# Substitutions in a minibinder against a *Pyrococcus furiosus* protein

The target was the glycosyltransferase subfamily 4-like N-terminal domain-containing protein of *Pyrococcus furiosus*.

Target sequence: MRRYIIMHSHCDDVCIGILTNYGLNSDGGGVKVYTKNLVDALKELGVDYAILMREGDPTEKEIKLPENKILYVAKAIKQLDGLQPELILSQGGWFTAIPAMIYKNRNPDVRIIYLYHTHYDSPNTTQEKIKRTVEKLLMTFVLSQFDKVLFVSNALKKNVEEEKALRSLSNWGILYGAPSVKHPSSEEILSG

Starting binder sequence: MDFDKIFNEELGLSDEELFIFALAAAFDKGENLEEFLDYLEKRSKSKRYRIKYKIVKFFYKIFK

All structures and effects on binding described here were computed rather than measured.

## 1. Ile20 to Asn and Asp28 to Glu

Relative to the starting design, changing Ile20 to Asn and Asp28 to Glu gave a poorer predicted binder. Ile20 in the binder's first helix had rested against the target's Met101 and Phe141, whereas Asn reached only Phe141. Glu28 kept the salt bridge to target Lys69 and the hydrogen bond to Trp94, but no longer packed against the lysine. A polar amide on a hydrophobic patch was a plausible cost, although neither substitution was tested alone.

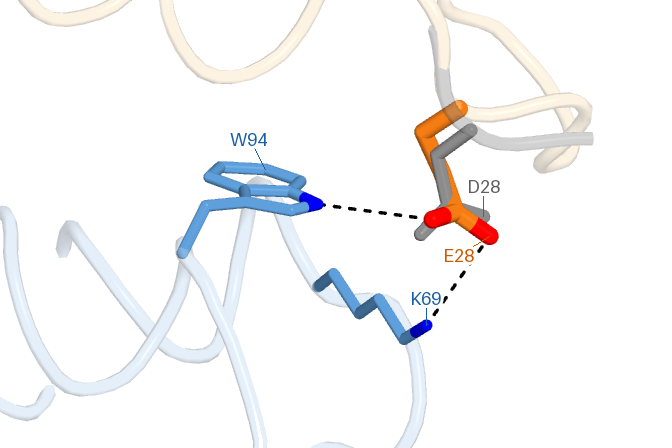
Binder Asp28 to Glu beside target Lys69 and Trp94, with the old side chain gray, the new one orange and target residues blue. Only one of the repeated predictions is pictured each time, with dashes for its possible hydrogen bonds; the description keeps to bonds found in a majority of the models.

## 2. Lys29 to His

Substituting Lys29 to His was predicted to preserve affinity. This loop lysine had lain close to the like charge of target Lys131, to which His instead formed a hydrogen bond. Binder Asp28 lost its hydrogen bond to target Trp94, perhaps offsetting the benefit. The starting sequence remained the working design.

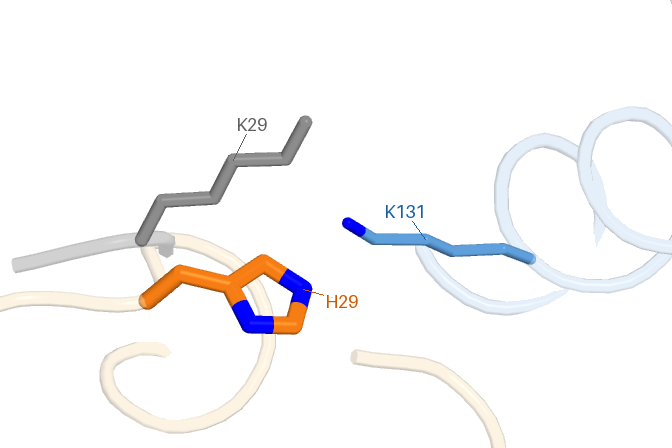
Binder Lys29 to His, with target Lys131.

## 3. Glu17 to Ala and Ala24 to Gln

With Glu17 to Ala and Ala24 to Gln, predicted binding was severely compromised. The candidate could not be placed reliably on the target, so its contacts were unknown. In the first helix, Glu17 had touched target Ile102 and hydrogen-bonded to Asn105, while Ala24 had faced Trp94 and Ile98. Removing a polar anchor or crowding an amide into a hydrophobic site could each have been responsible.

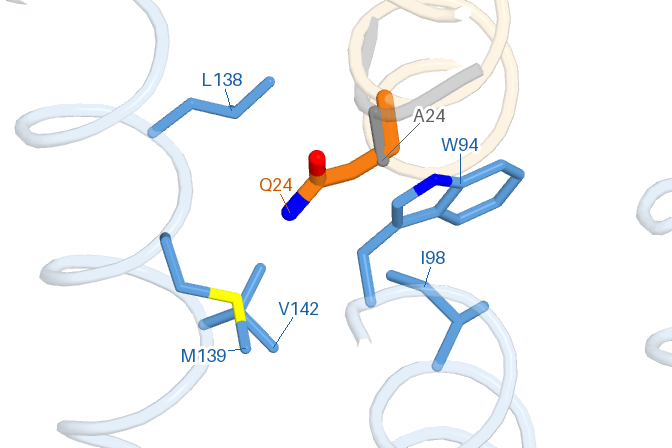
Binder Ala24 to Gln, with target Trp94, Ile98, Leu138, Met139 and Val142.

## 4. Leu13 to Tyr and Glu17 to Met

The next candidate combined Leu13 to Tyr with Glu17 to Met, and its modelled hold on the target was looser. Tyr13 extended the loop's contact from target Ile102 to Ile77. Met17 lay against target Met101, giving up Ile102 and the hydrogen bond to Asn105. Binder Gly12 also lost its backbone hydrogen bond to target Arg106, suggesting that added hydrophobic contact did not repay the polar losses.

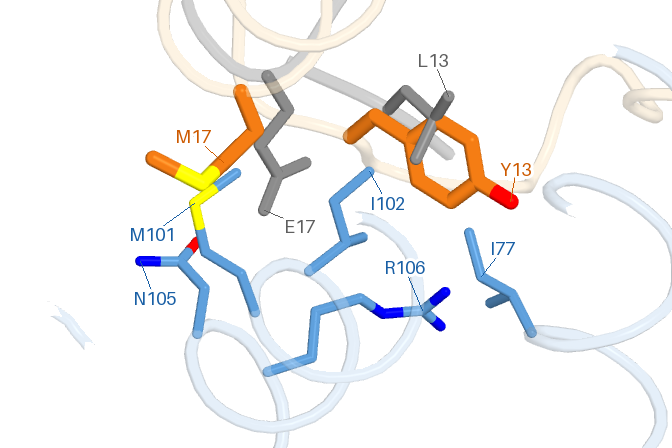
Binder Glu17 to Met and Leu13 to Tyr, with target Ile77, Met101, Ile102, Asn105 and Arg106.

## 5. Phe63 to Leu

When Phe63 was changed to Leu, predicted affinity was neither raised nor lowered. The ring, in the third helix, had met target Gln127 and Ile130, while the smaller Leu only grazed Gln127. This contact therefore appeared to contribute little, and the working design was unchanged.

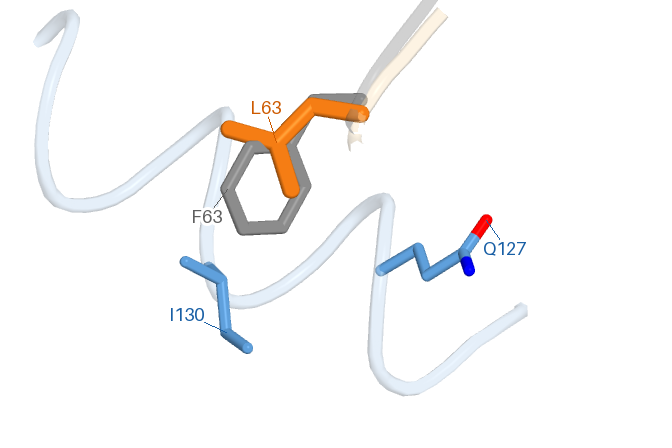
Binder Phe63 to Leu, with target Gln127 and Ile130.

## 6. Gly12 to Asn

Gly12 to Asn made the design a better predicted binder. Asn kept the backbone hydrogen bond that Gly had made to target Arg106. Elsewhere, binder Glu10 gained a salt bridge to target Lys75, while Leu11 and Asn32 lost hydrogen bonds to target Arg106 and Asn68, respectively. The contacts gave no clear explanation, although Asn may have steadied the loop, being less flexible than Gly yet well suited to turns. This candidate became the working design.

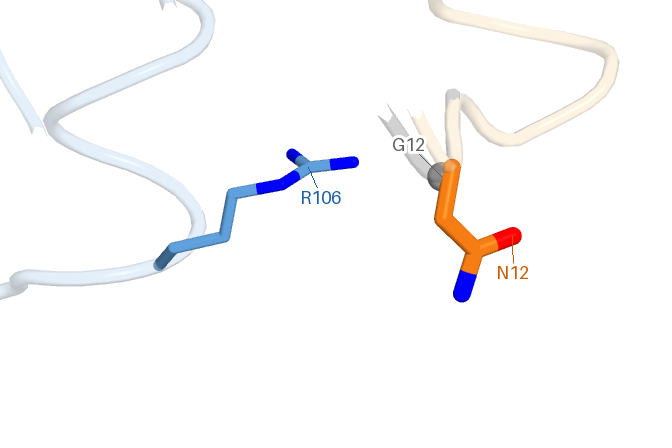
Binder Gly12 to Asn, with target Arg106.

## 7. Ser14 to Asp and Phe21 to Tyr

Compared with the new working design, Ser14 to Asp with Phe21 to Tyr was predicted to reduce affinity. Loop position 14 only brushed target Arg106 in either form. Phe21, in the first helix, had nestled among target Ile70, Val73, Trp94 and Ile98. Tyr added hydrogen bonding to the backbone of Ile70 and Ala74 but lost Trp94. Accommodating a hydroxyl in this hydrophobic pocket may have cost more than it returned, though an effect of Asp14 could not be excluded.

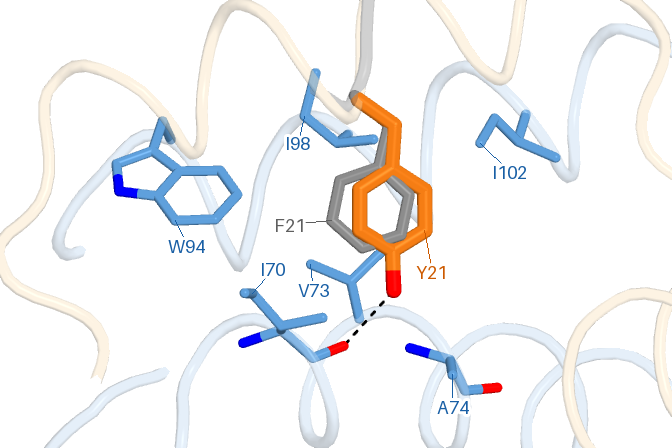
Binder Phe21 to Tyr, with target Ile70, Val73, Ala74, Trp94, Ile98 and Ile102.

## 8. Ile20 to Pro and Phe36 to Ile

If Ile20 to Pro and Phe36 to Ile were made together, the models indicated, binding would be greatly impaired. Pro20 still met target Met101 and Phe141, and Ile36 in the second helix still met Ile70. However, binder Leu13, Ala24 and Phe27 lost contact with target Ile102, Ile98 and Glu135, respectively. Proline cannot donate a backbone hydrogen bond and may have distorted the first helix, while the smaller residue at 36 may also have contributed.

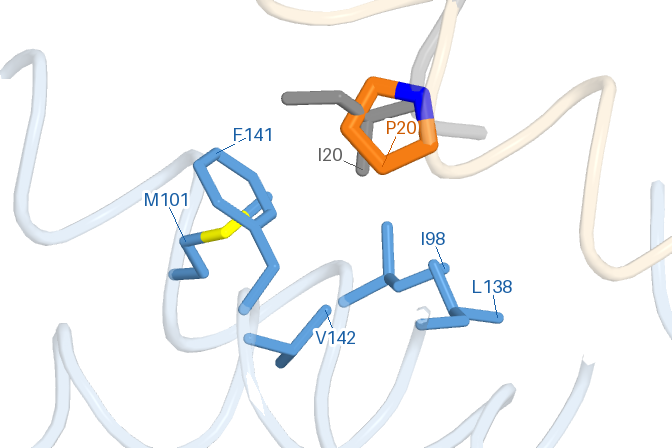
Binder Ile20 to Pro, with target Ile98, Met101, Leu138, Phe141 and Val142.

## 9. Leu11 to Ser

Changing Leu11 to Ser loosened the binder's predicted hold. Leu had reached from its loop to target Ala74, Ile77 and Lys78, whereas Ser made no lasting contact. Binder Phe7 and Leu13 picked up Ala74 and Ile77, respectively, but apparently could not substitute for a large nonpolar side chain at position 11.

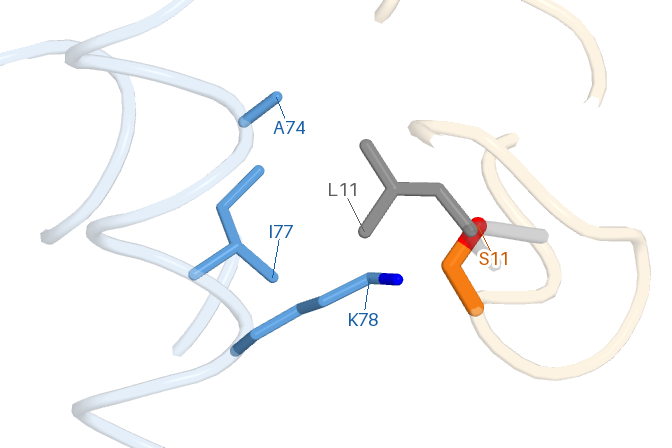
Binder Leu11 to Ser, with target Ala74, Ile77 and Lys78.

## 10. Ala24 to Met and Gly30 to Ala

With Ala24 to Met and Gly30 to Ala, computed affinity was raised. Met24 kept target Trp94 and exchanged Ile98 for Leu138 and Met139, as though its flexible, nonpolar chain filled space that Ala had left empty. Ala30 brought a previously unengaged loop position against target Ile70, which binder Phe7 and Ala25 also contacted. Better hydrophobic packing seemed to outweigh losses that included the salt bridge from Glu10 to target Lys75. Both substitutions entered the working design, their separate contributions unresolved.

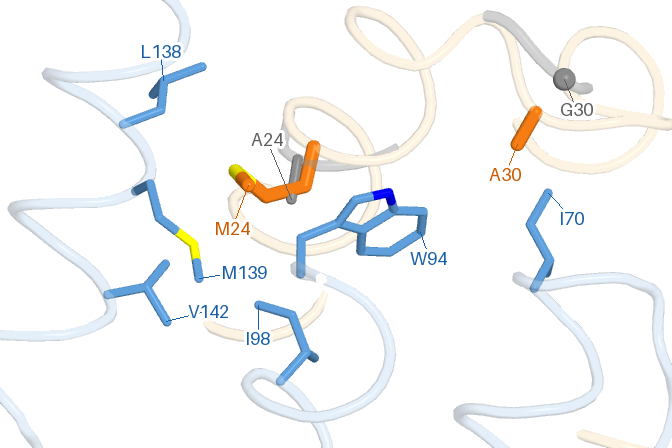
Binder Ala24 to Met and Gly30 to Ala, with target Ile70, Trp94, Ile98, Leu138, Met139 and Val142.

## 11. Phe7 to Trp and Phe27 to Trp

Relative to that design, Phe7 to Trp and Phe27 to Trp yielded a poorer predicted binder. Trp7, in the N-terminal loop, retained target Ile70 and Ala74. Trp27, in the first helix, kept Glu135 and gained packing and a hydrogen bond at Lys131, but left Val134 and Leu138. Either larger ring might have fitted less well.

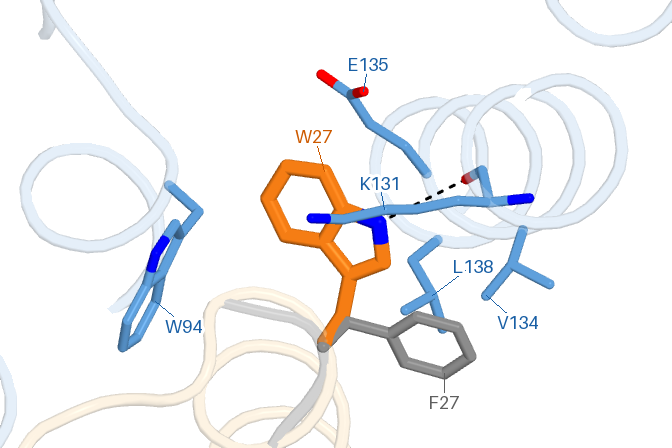
Binder Phe27 to Trp, with target Trp94, Lys131, Val134, Glu135 and Leu138.

## 12. Leu33 to Ile and Lys61 to Arg

Leu33 to Ile together with Lys61 to Arg was predicted to enhance affinity. Position 33 in the second helix only skimmed target Ile70 before and after, and position 61 in the third made no steady contact. Binder Ala25 even lost its contact with Ile70. The interface thus did not explain the gain, which may have arisen within the binder's fold. Both substitutions were carried forward.

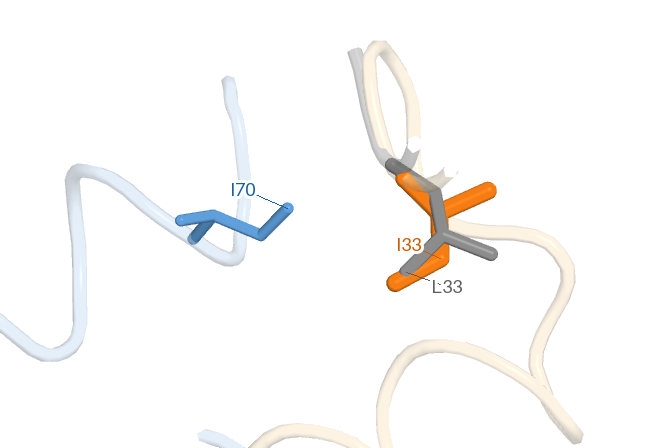
Binder Leu33 to Ile, with target Ile70.

## 13. Leu11 to Arg and Ala25 to Val

With Leu11 to Arg and Ala25 to Val, expected binding was badly compromised. Arg11 kept target Ile77 and formed a salt bridge to Asp81, but abandoned Ala74 and Lys78 and brought its positive charge near Arg106. Val25, in the first helix, added target Ile70 to its contact with Trp94, while binder Ala30 lost Ile70. Charge repulsion and crowding by the branched valine were both plausible causes.

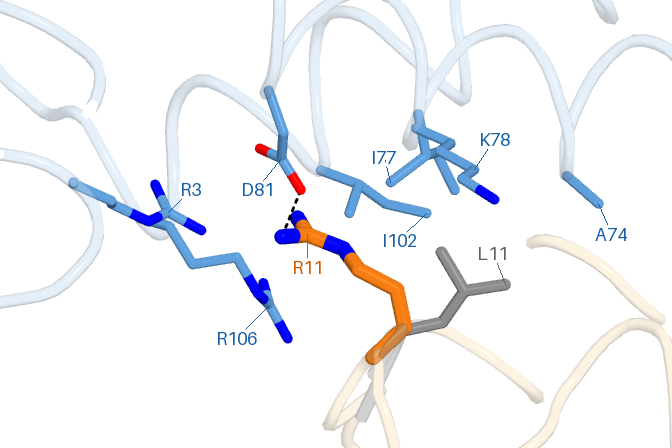
Binder Leu11 to Arg, with target Arg3, Ala74, Ile77, Lys78, Asp81, Ile102 and Arg106.

## 14. Phe27 to Trp

Phe27 to Trp, made alone, left the modelled hold neither tighter nor looser. Like Phe, Trp lay against target Lys131, Val134, Glu135 and Leu138 and hydrogen-bonded to Lys131, and it also reached Trp94. This tolerance pointed to Trp7 as the likelier liability in candidate 11, although the working design had since changed. Phe27 was retained.

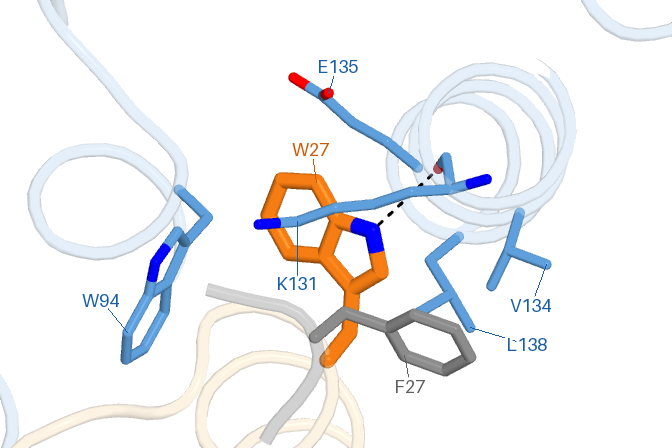
Binder Phe27 to Trp, with target Trp94, Lys131, Val134, Glu135 and Leu138.

## 15. Leu11 to Trp and Glu17 to Asp

With Leu11 to Trp and Glu17 to Asp, predicted affinity stayed about level. Trp11 kept target Ile77 and Lys78 and traded Ala74 for Arg106, to which it made a backbone hydrogen bond as binder Asn12 lost its own. The shorter Asp17 preserved contact with target Ile102 and the hydrogen bond to Asn105, but not the salt bridge that Glu now made to Arg106. Keeping bulk at 11 and an acid at 17 may have sufficed, but neither substitution was adopted.

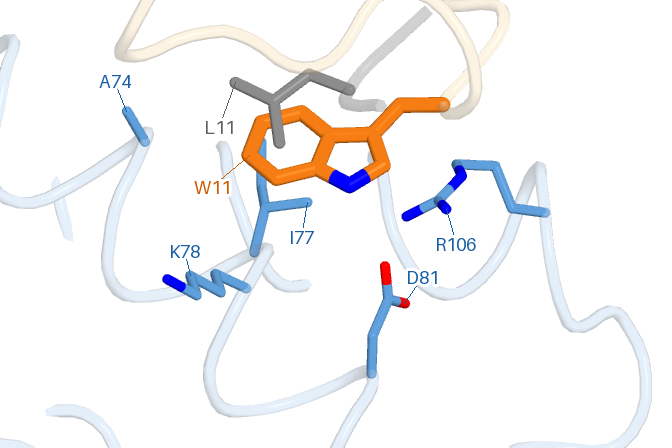
Binder Leu11 to Trp, with target Ala74, Ile77, Lys78, Asp81 and Arg106.

## 16. Glu16 to Arg and Glu31 to Lys

Glu16 to Arg and Glu31 to Lys gave an equivalent predicted binder and were not retained. Arg16, in the first helix, settled against target Phe141, which Glu had scarcely reached. Loop residue 31 hydrogen-bonded to target Asn68 through its backbone in both forms, which probably explained why its charge could be reversed.

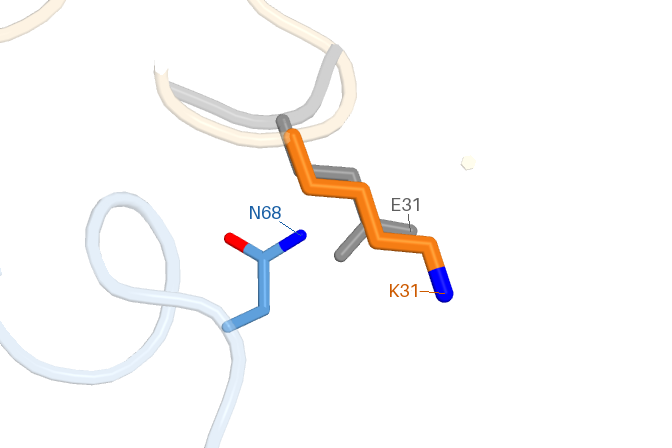
Binder Glu31 to Lys, with target Asn68.

## 17. Glu17 to Phe

Glu17 to Phe was predicted to reduce affinity sharply. The ring lay against target Met101, Asn105 and Phe141, forfeiting the Ile102 contact, the hydrogen bond to Asn105 and the salt bridge to Arg106. The adjacent binder loop also suffered, with Leu11 losing target Ala74 and Lys78 and Asn12 losing its bond to Arg106. Alongside the candidates carrying Ala, Met and Asp here, this single substitution suggested that the site favored a carboxylate over hydrophobic bulk.

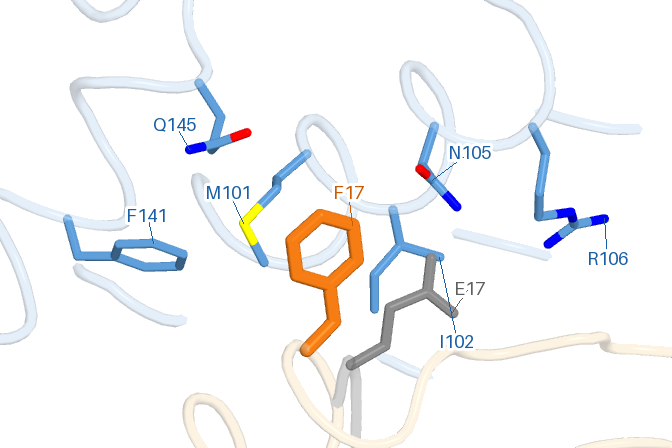
Binder Glu17 to Phe, with target Met101, Ile102, Asn105, Arg106, Phe141 and Gln145.

## 18. Glu10 to Ile and Glu16 to Gln

If Glu10 to Ile and Glu16 to Gln were introduced, predicted binding would be essentially untouched. Glu10 had only grazed target Lys78, whereas Ile covered Ala74, Ile77 and Lys78, and binder Glu9 gained salt bridges to Lys75 and Lys78. However, binder Leu11 lost Ala74 and Lys78, so the loop seemed largely to redistribute its contacts. Gln16 remained marginal to target Phe141, and the working design stood.

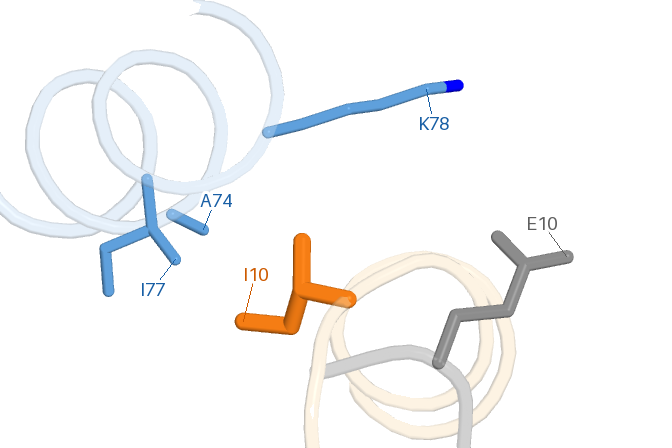
Binder Glu10 to Ile, with target Ala74, Ile77 and Lys78.

## The final design and the target's preferences

Candidate 12 was the best overall, carrying Gly12 to Asn, Ala24 to Met, Gly30 to Ala, Leu33 to Ile and Lys61 to Arg. Its interface was modelled with confidence, and it was predicted to bind far better than the starting design.

Final binder sequence: MDFDKIFNEELNLSDEELFIFALMAAFDKAENIEEFLDYLEKRSKSKRYRIKYKIVKFFYRIFK

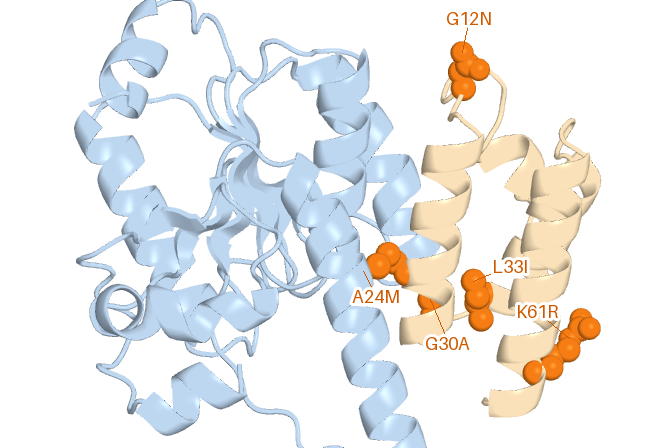
The final complex, with the target pale blue, the binder pale orange and side chains that differ from the start as orange spheres.

The predictions favored an intact first helix presenting nonpolar side chains: Ile20 toward target Phe141, Phe21 among Ile70, Val73, Trp94 and Ile98, Met24 toward Trp94, Leu138 and Met139, and an aromatic residue at 27 along Lys131 to Leu138. Acids flanked this face, with Glu17 engaging target Asn105 and Arg106, and Asp28 engaging Lys69 and Trp94. In the binder's loops, the models favored Phe7, a large hydrophobe at 11 against target Ile77 and Lys78, Asn12 beside Arg106, and Ala30 against Ile70. Binder positions 10, 16, 29, 31 and 63 tolerated the changes tried.

The clearest things to avoid were Ser at 11 and Phe in place of the acid at 17. Evidence from paired substitutions also argued, less firmly, against polar groups at 20, 21 and 24, proline within the first helix, Trp at 7, Val at 25, and a positive charge at 11 near target Arg106.